# Nanobody variants against a probable Fe(2+)-trafficking protein

The target was the probable Fe(2+)-trafficking protein from Gammaproteobacteria.

Target sequence: MSRTVFCRKYQRELEGLDEPPIPGALGTEIFDNVSKQAWLEWQAHQTLIINERHLSLIDPEARKFLREQMENFFSNQEIEQAEGYVPPEETPDEPPDEGSS

Starting nanobody, numbered sequentially along the chain: EVQLVESGGGLVQPGGSLTLSCAASGFPADNYTNAWYRQAPGKKRELVAGQDFLLGTDYMDSVKGRFTISRDNAKNSVYLQMNSLRAEDTAVYYCATKLPVLRGGEYIGVKLWGQGTLVTVSS

Backbone model:
């Protein structure tokens, strides 16, 4: 069973996450406002940034930086590019995935 | 090969404490959302605690102030410290990690589960 949300990144109804990423208010905000595809794309992009910039995840400044990058990602603003990174957005007018067969 | 292995379950009296461990192998657990779930007999599995380096840490309401999730990156392990245990905390506890995987140009979510560890709280 899948649910839909109005995805703030793609600005349309898309398949939502099956559950919040974490309990609590921020997890609920993502659950209600970010599609599964957008969230997973951010997770993949976040991993690239961490690895390419050698971020220490215990460093509060690194976490603050990544939080700002996440907000920019979901608001379609400029994000920090990893070296050799190609943005996942190829064409905004195309469907975000091919969907289930 | 990726896997999660829980340990630390057992029998404890009400008011007691127990520490659950979850050892991750094959992937760096600190890059992803780590969570503890529990399932009591006859009930649906429920999300108990979540920890994400970016989203922070939070808990279901009934365990706030009693349970603490933590992580040891050197051991690639996640922990759940359970204090002030109650009979209703009796359940099989599972750790889980949520991994995004790129497949055919599309990201899909994969949830990696441990085998579970039984916690029994009995007077």
């Amino acid at each position: 069973m899948s649910r839909t949300v109005f995805c703030r990144k793609y600005q349309r109804e898309l398949e939502g996450l099956d559950e919040p990423p974490i309990p609590g208010a921020l997890g609920t905000e993502i659950f209600d406002n970010v599609s599964k595809q957008a969230w997973l794309e951010w997770q993949a992009h976040q991993t690239l940034i961490i690895n390419e910039r050698h971020l220490s995840l215990i460093d509060p400044e690194a976490r603050k930086f990544l939080r700002e990058q996440m907000e920019n990602f979901f608001s379609n603003q400029e994000i920090e590019q990893a070296e050799g990174y190609v943005p996942p957005e190829e064409t905004p007018d195309e469907p975000p995935d091919e969907g289930s067969s | 090969e990726v896997q999660l292995v829980e340990s630390g379950g057992g029998l404890v009296q009400p008011g007691g404490s127990l520490t659950l461990s979850c050892a991750a192998s094959g992937f760096p657990a600190d890059n992803y959302t780590n969570a503890w779930y529990r399932q009591a007999p006859g009930k649906k599995r429920e999300l108990v605690a979540g920890q994400d380096f970016l989203l922070g840490t939070d808990y279901m309401d009934s365990v706030k102030g009693r349970f603490t999730i933590s992580r040891d990156n050197a051991k690639n392990s996640v922990y759940l410290q359970m204090n002030s245990l109650r009979a209703e905390d009796t359940a099989v506890y599972y750790c889980a990690t949520k991994l995004p995987v790129l497949r055919g140009g599309e990201y899909i979510g994969v949830k990696l589960w441990g085998q579970g560890t039984l916690v029994t709280v009995s007077s």

All structures and effects described here were computed, so they are plausible predictions that no measurement has checked.

## Leu54Thr/Tyr107Val/Gly109Ala

Leu54Thr in CDR2, with Tyr107Val and Gly109Ala in CDR3, was predicted to impair binding. The binder's Leu54 had rested against target Arg63, Leu66 and Arg67, its Tyr107 against target Ala44, and its Gly109 just within reach of target Leu40. Shortening two side chains may have cost packing, but the mutant could not be placed reliably on the target, and no single replacement could be blamed. The starting design remained the current lead.

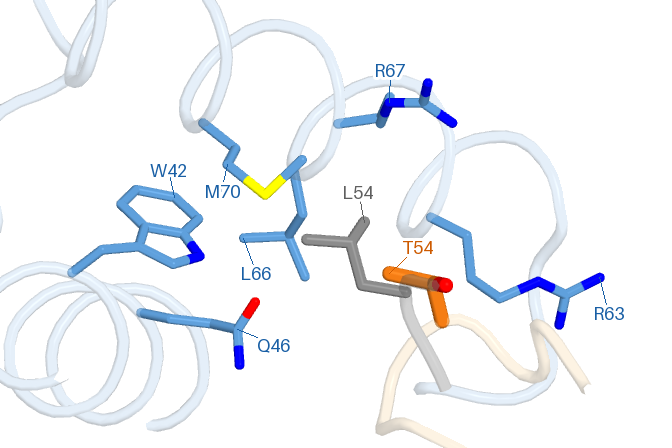
Leu54Thr overlaid on the earlier pose, with the old side chain gray, the new one orange, and target residues including Arg63, Leu66 and Arg67 blue. In every panel, a dashed line is a polar contact in that particular model; the text goes by what most predictions agree on, which may be fewer bonds.

## Thr33Ala/Leu55His/Asp58Glu

Combining Thr33Ala in CDR1 with Leu55His and Asp58Glu in CDR2 gave a poorer predicted binder. The binder's Leu55 had occupied a hydrophobic patch formed by target Pro21, Ile22, Leu26, Ile30, Trp39 and Met70. Its Asp58 had met target Pro23 and Gly24, while its Thr33 made only glancing contact. A polar histidine plausibly suited that patch badly, although the replacements were not separated and no dependable binding geometry emerged. None was kept.

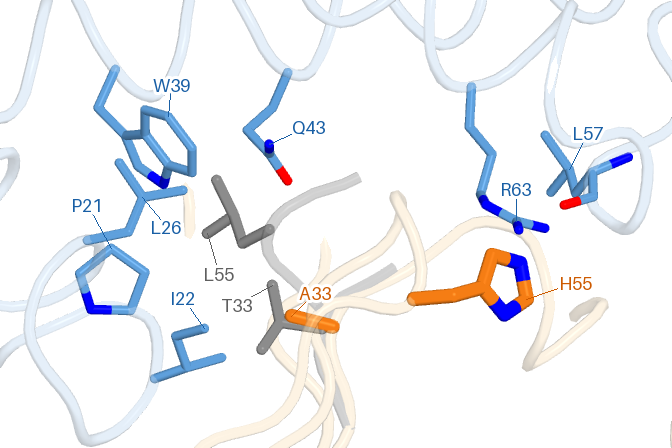
Leu55His and Thr33Ala overlaid on the earlier pose, near target Pro21, Ile22, Trp39 and Gln43.

## Tyr107Lys

Tyr107Lys in CDR3 was predicted to improve binding. The tyrosine had leaned on Ala44 in a target helix, whereas the lysine found no lasting partner. Binder Phe53 also lost contact with target Leu66, and binder Lys98 lost its salt bridge to target Glu19. These losses did not explain the gain. The mutant became the current lead.

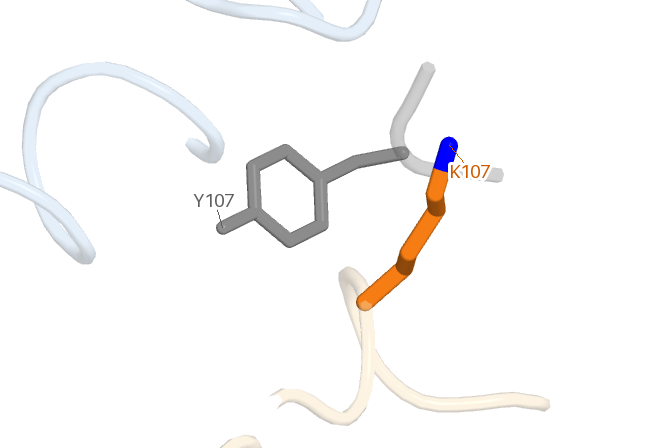
Tyr107Lys, with the old binder overlaid on the new pose.

## Asn31Leu

With Asn31Leu in CDR1, the nanobody was predicted to bind much worse. The asparagine had made no consistent contact with the target, and the mutant's placement was too uncertain to show what leucine did. The contacts offered no explanation, and the current lead stood.

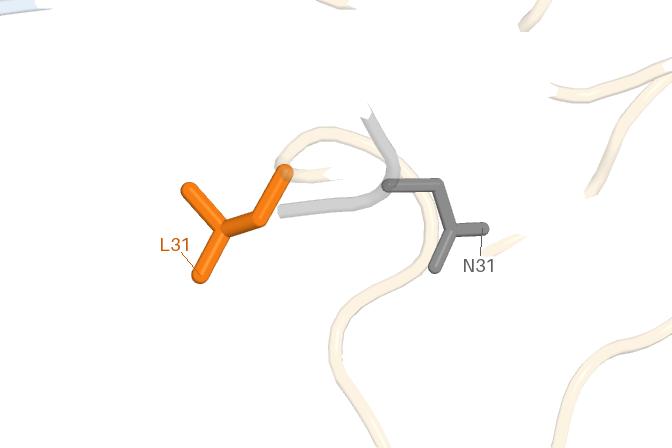
Asn31Leu overlaid on the earlier pose.

## Tyr32Gly/Ile108Leu/Lys111Arg

Tyr32Gly in CDR1, together with Ile108Leu and Lys111Arg in CDR3, was predicted to be roughly harmless. The binder shifted, giving up the contacts of its Tyr32 with target Leu57 and its Ile108 with target Gln43 and Ala44. Arginine preserved the positive charge at binder position 111 and the salt bridge to target Glu19, which may have helped the design tolerate the changes. With no clear gain, the mutant was not carried forward.

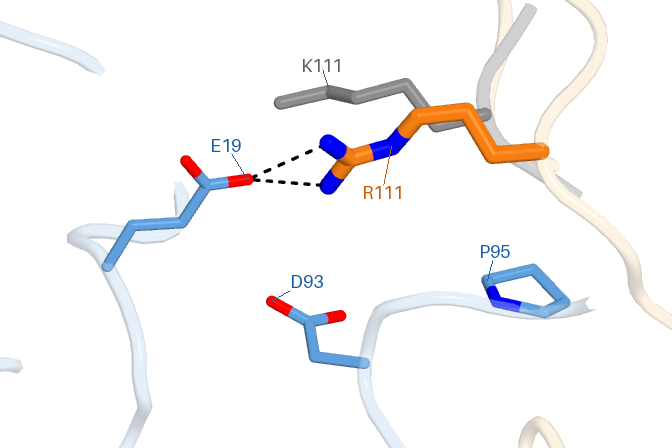
Lys111Arg with target Glu19, Asp93 and Pro95.

## Phe53Val

The CDR2 replacement Phe53Val was predicted to be harmful. The phenylalanine ring had spanned target Gln46 and Leu57, but in the shifted complex valine reached only Leu57. The smaller side chain seemed to cover too little surface in this particular arrangement, and the current lead was unchanged.

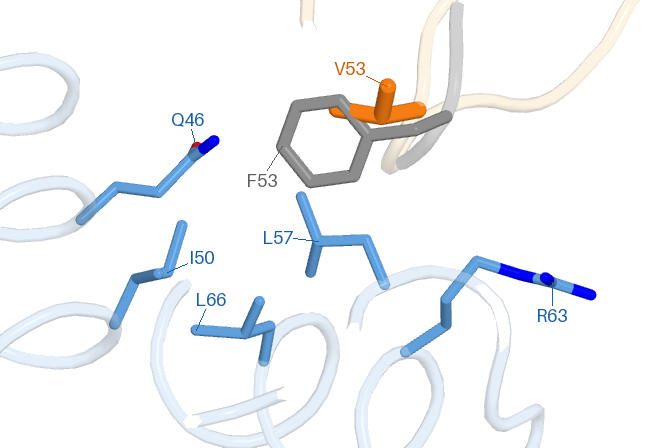
Phe53Val among target residues including Gln46, Ile50 and Leu57.

## Leu55Trp

Leu55Trp in CDR2 made a far poorer predicted binder. Leucine had fitted among target Pro21, Ile22, Leu26, Ile30, Trp39 and Met70, while the tryptophan mutant had no well-defined position on the target. Both residues are hydrophobic, so the bulk and rigid shape of the indole ring were the likely problem. Leucine stayed.

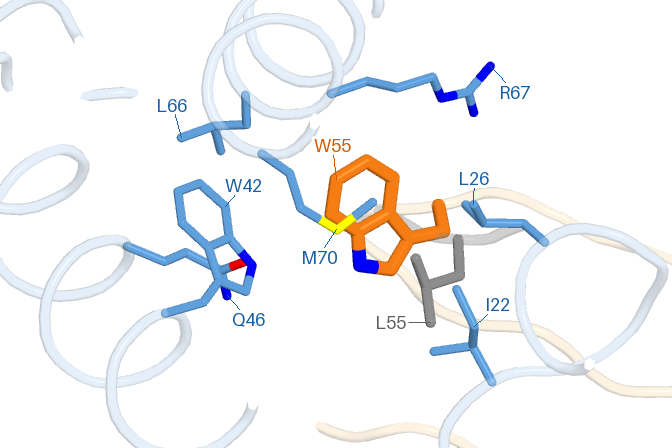
Leu55Trp with target residues including Ile22, Leu26, Trp42 and Met70.

## Asn31Leu/Phe53Val/Lys107Tyr

Asn31Leu, Phe53Val and Lys107Tyr, one in each CDR, were together predicted to improve binding greatly. The nanobody settled into a new position, with its Leu31 against the hydrophobic target Ile50. Its Val53 reached both target Gln46 and Leu57 and formed a backbone hydrogen bond with target Arg63. Where lysine had lacked a partner, the restored Tyr107 lay along target Leu40, Glu41 and Ala44 and made a backbone hydrogen bond with target Gln37. Binder Pro100 gained contacts with target Gln43 and Ala44, although binder Leu54 and Leu55 lost target Trp42 and Met70, respectively.

Asn31Leu and Phe53Val had each been predicted to be harmful alone, and Lys107Tyr undid an earlier gain. Their value therefore appeared to depend on one another, perhaps because together they supported the shifted arrangement. All three entered the current lead.

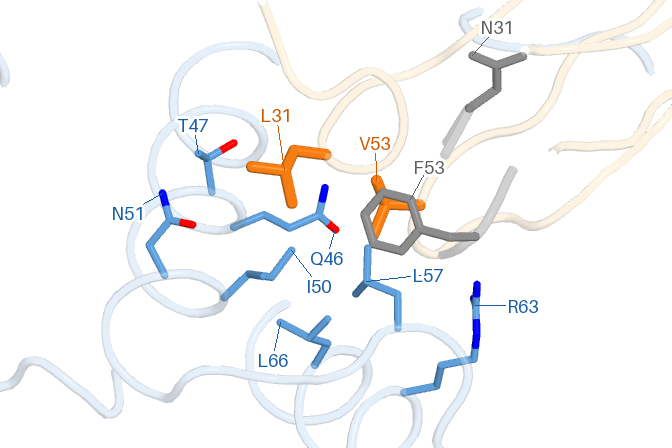
Phe53Val and Asn31Leu with target residues including Gln46, Ile50, Leu57 and Arg63.

## Tyr59Lys

Tyr59Lys in CDR2 was predicted to impair binding severely. The tyrosine had only grazed target Pro23 and Gly24, and lysine still brushed Pro23. Farther away, however, binder Val53 and Tyr107 lost their backbone hydrogen bonds, and Tyr107 parted from target Leu40. The aromatic ring may have helped hold the binder in a shape that allowed those contacts. It was retained.

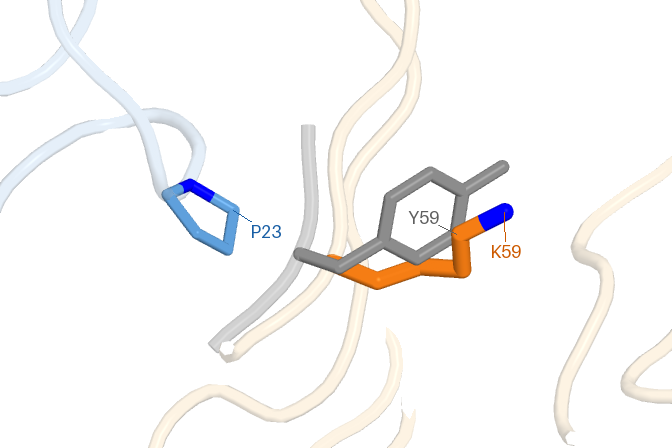
Tyr59Lys beside target Pro23.

## Tyr107Gln

The CDR3 mutant Tyr107Gln was predicted to bind far worse and was set aside. Glutamine still touched target Leu40 and Glu41 but lost Ala44 and the backbone hydrogen bond with Gln37. The bond between binder Val53 and target Arg63 also disappeared. Tyrosine had been dispensable in the starting design, but in the shifted arrangement its broad ring apparently covered the target helix in a way that a slender, polar side chain could not.

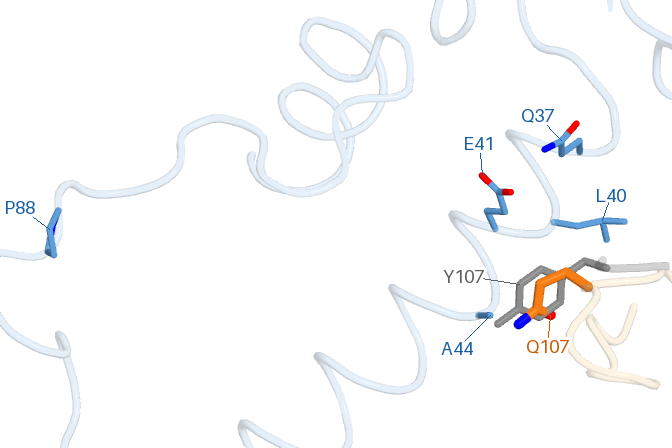
Tyr107Gln with target residues including Gln37, Leu40, Glu41 and Ala44.

## Leu55Gly

In CDR2, Leu55Gly was predicted to be very harmful. The current lead's leucine nestled against target Pro21, Ile22, Ile30 and Trp39, and without it no trustworthy complex emerged. Glycine probably left the hydrophobic patch unfilled and may also have loosened the loop. Taken with the tryptophan result, this suggested a need for a medium-sized nonpolar side chain, and leucine remained.

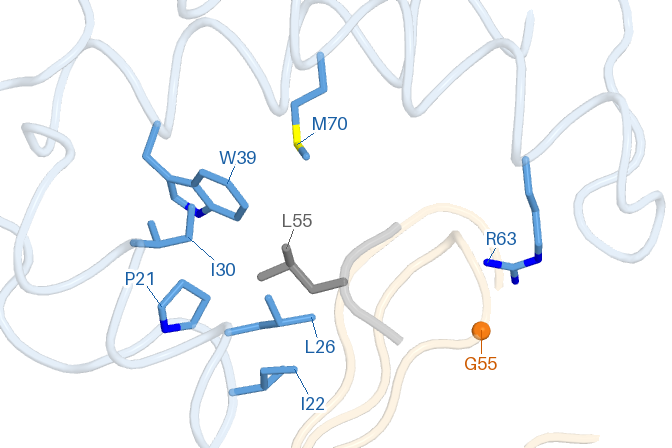
Leu55Gly overlaid on the earlier pose, near target Pro21, Ile22, Ile30 and Trp39.

## Leu54Gln

Leu54Gln in CDR2 produced a better predicted binder. Leucine had lain against target Arg63, Leu66, Arg67 and Met70. Glutamine kept the Met70 contact, added target Trp42 and formed a hydrogen bond with target Gln46. This partly polar site seemed to suit a side chain that could pack with its carbon stem and hydrogen bond with its amide tip. The mutant took over as the current lead.

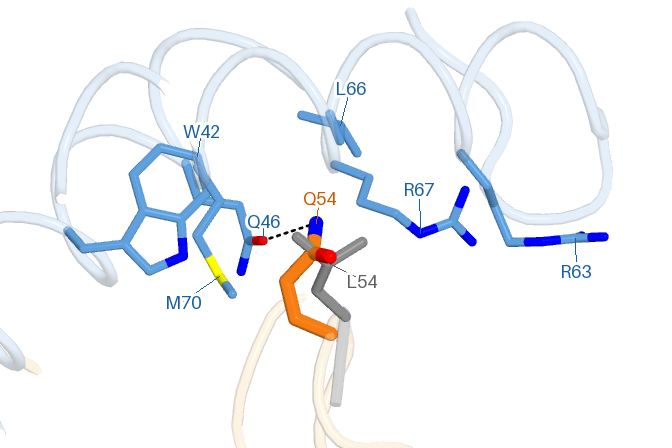
Leu54Gln with target residues including Trp42, Gln46 and Met70.

## Asp58Phe

Asp58Phe, also in CDR2, was predicted to impair binding sharply. The short aspartate had sat against Pro23 and Gly24 in a target loop. How the mutant met the target was unresolved, but a large aromatic ring may have been hard to accommodate so close to that loop's backbone. Aspartate was kept.

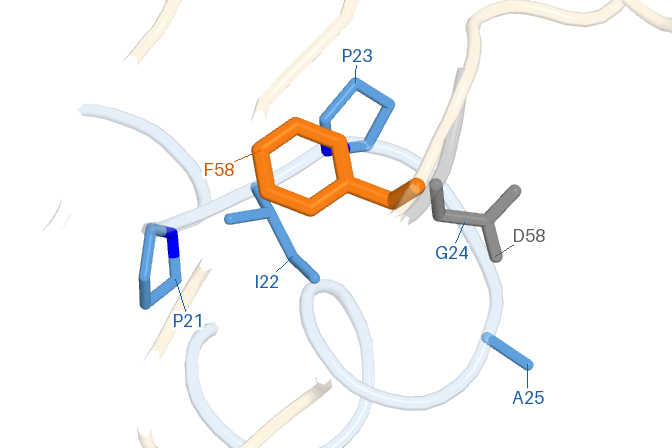
Asp58Phe overlaid on the earlier pose, beside target Pro21 through Ala25.

## Asp52Ile

A much poorer predicted binder resulted from Asp52Ile in CDR2. Aspartate had only skimmed target Ile22, Trp39 and Gln43, and isoleucine pressed more closely on the first two. CDR1 also picked up contacts with target Pro21, Gln46 and Leu57. However, binder Leu55 lost target Pro21 and Ile22, and binder Val53 lost target Gln46. The new contacts may have displaced more valuable ones, and the replacement was dropped.

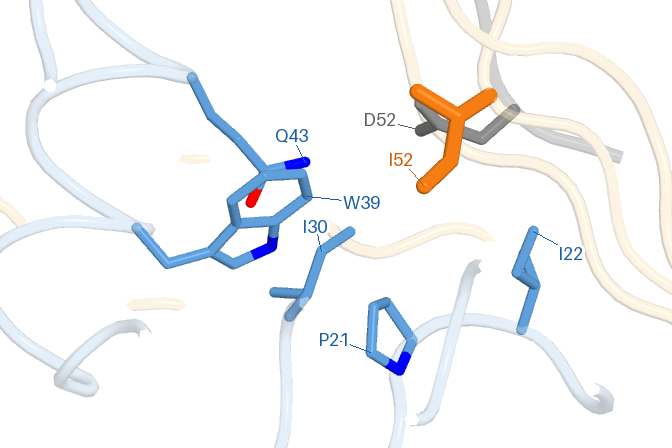
Asp52Ile with target residues including Ile22, Trp39 and Gln43.

## Gly50Arg

Gly50Arg in CDR2 was predicted to be highly harmful. Glycine had lain just within reach of target Ile22 and Pro23, and the mutant could not be positioned with any certainty. A long, charged side chain probably lacked room beside that nonpolar stretch of loop. The current lead kept its glycine.

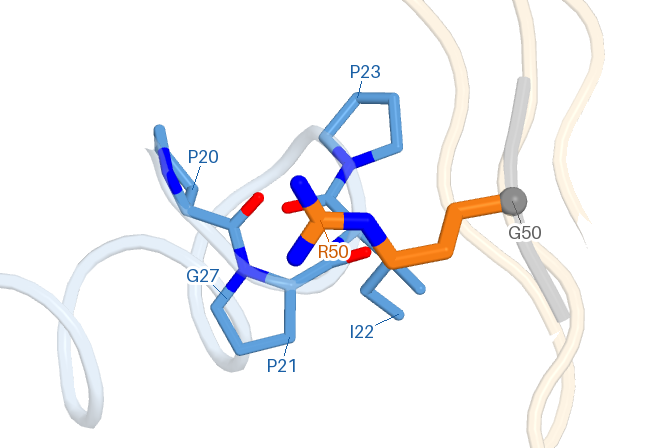
Gly50Arg overlaid on the earlier pose, near target Pro21, Ile22 and Pro23.

## Asp58Trp/Tyr107His/Lys111Asn

With Asp58Trp in CDR2 and Tyr107His and Lys111Asn in CDR3, the nanobody was predicted to bind far worse. The original residues had engaged the target's Pro23 and Gly24, its helix from Gln37 to Ala44, and its Glu19, respectively. Added bulk, a smaller ring and the loss of a salt-bridging charge could each have contributed, but the changes came together and the modelled complex was unreliable. None was adopted.

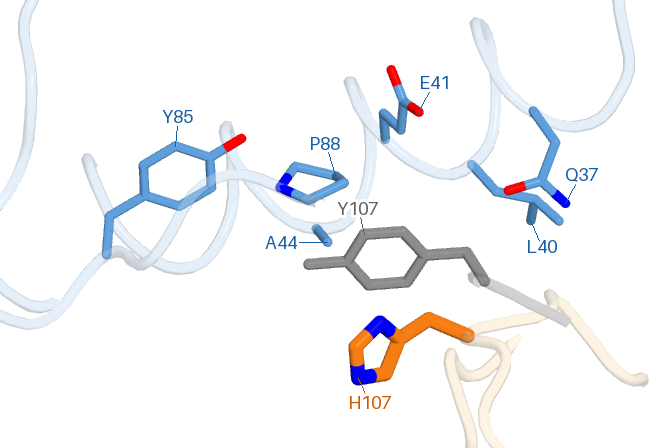
Tyr107His overlaid on the earlier pose, near target Gln37, Leu40, Glu41 and Ala44.

## Tyr32Leu

Tyr32Leu in CDR1 was predicted to impair binding substantially. Tyrosine had only lightly touched target Thr47, whereas leucine settled against target Gln46, Thr47 and Ile50, and binder Asp52 gained packing with target Trp39. These added contacts did not account for the decline. Tyrosine stayed in the current lead.

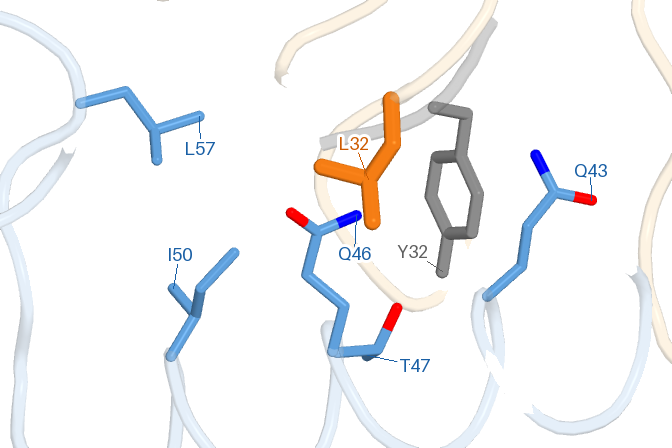
Tyr32Leu with target residues including Gln46, Thr47 and Ile50.

## Gly56Met

The CDR2 mutant Gly56Met was a much poorer predicted binder and was not retained. Glycine had made only marginal contact with target Ile22, and the mutant's binding geometry was unclear. Glycine allows tight backbone turns, so it may have helped the loop present the neighbouring binder Leu55.

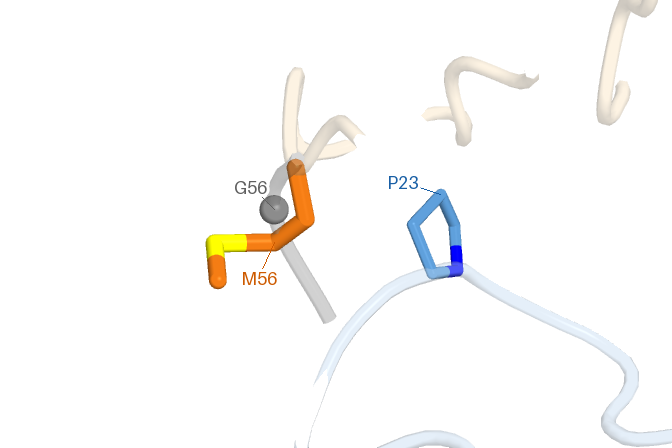
Gly56Met beside target Pro23.

## The best design: Asn31Leu/Phe53Val/Leu54Gln

The best design differed from the start by Asn31Leu/Phe53Val/Leu54Gln, with position 107 back at tyrosine. It was predicted to bind far better than the starting nanobody, and its interface was modelled with confidence.

Final sequence: EVQLVESGGGLVQPGGSLTLSCAASGFPADLYTNAWYRQAPGKKRELVAGQDVQLGTDYMDSVKGRFTISRDNAKNSVYLQMNSLRAEDTAVYYCATKLPVLRGGEYIGVKLWGQGTLVTVSS

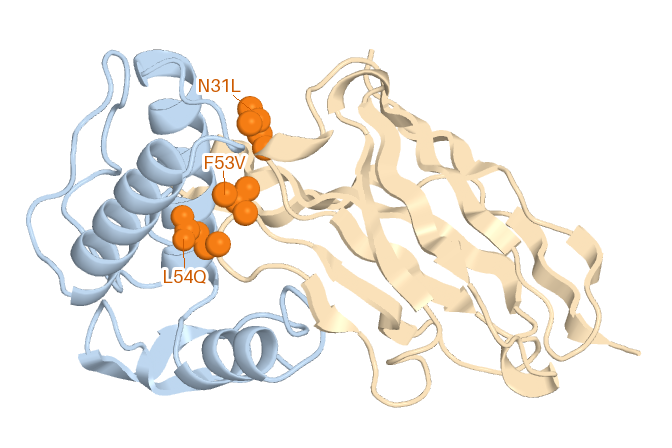
The whole final complex, with the target pale blue, the binder pale orange and the side chains that differ from the start as orange spheres.

## What this target wants from a binder

The predictions favored a medium-sized hydrophobic anchor, binder Leu55, in the patch formed by target Pro21, Ile22, Leu26, Ile30 and Trp39. Beside it they preferred glutamine at position 54, which combined packing with a hydrogen bond to target Gln46. They favored the binder's aliphatic Leu31 and Val53 and aromatic Tyr107 as a set, covering target Ile50, Gln46 and Leu57, and the helix from Gln37 to Ala44.

Around that core, target Glu19 took a hydrogen bond from binder Tyr37 and a salt bridge from position 111, where either lysine or arginine supplied the charge. Binder Leu47 and Asp58 lined the target loop from Ile22 to Gly24, while binder Thr33 and Pro100 met target Gln43.

The predictions disfavored very large or very small residues at binder position 55, bulky replacements for Gly50, Gly56 or Asp58, and glutamine at 107 once the tyrosine lay along the helix. They also favored keeping binder Tyr32, Asp52 and Tyr59, even though each touched the target only lightly.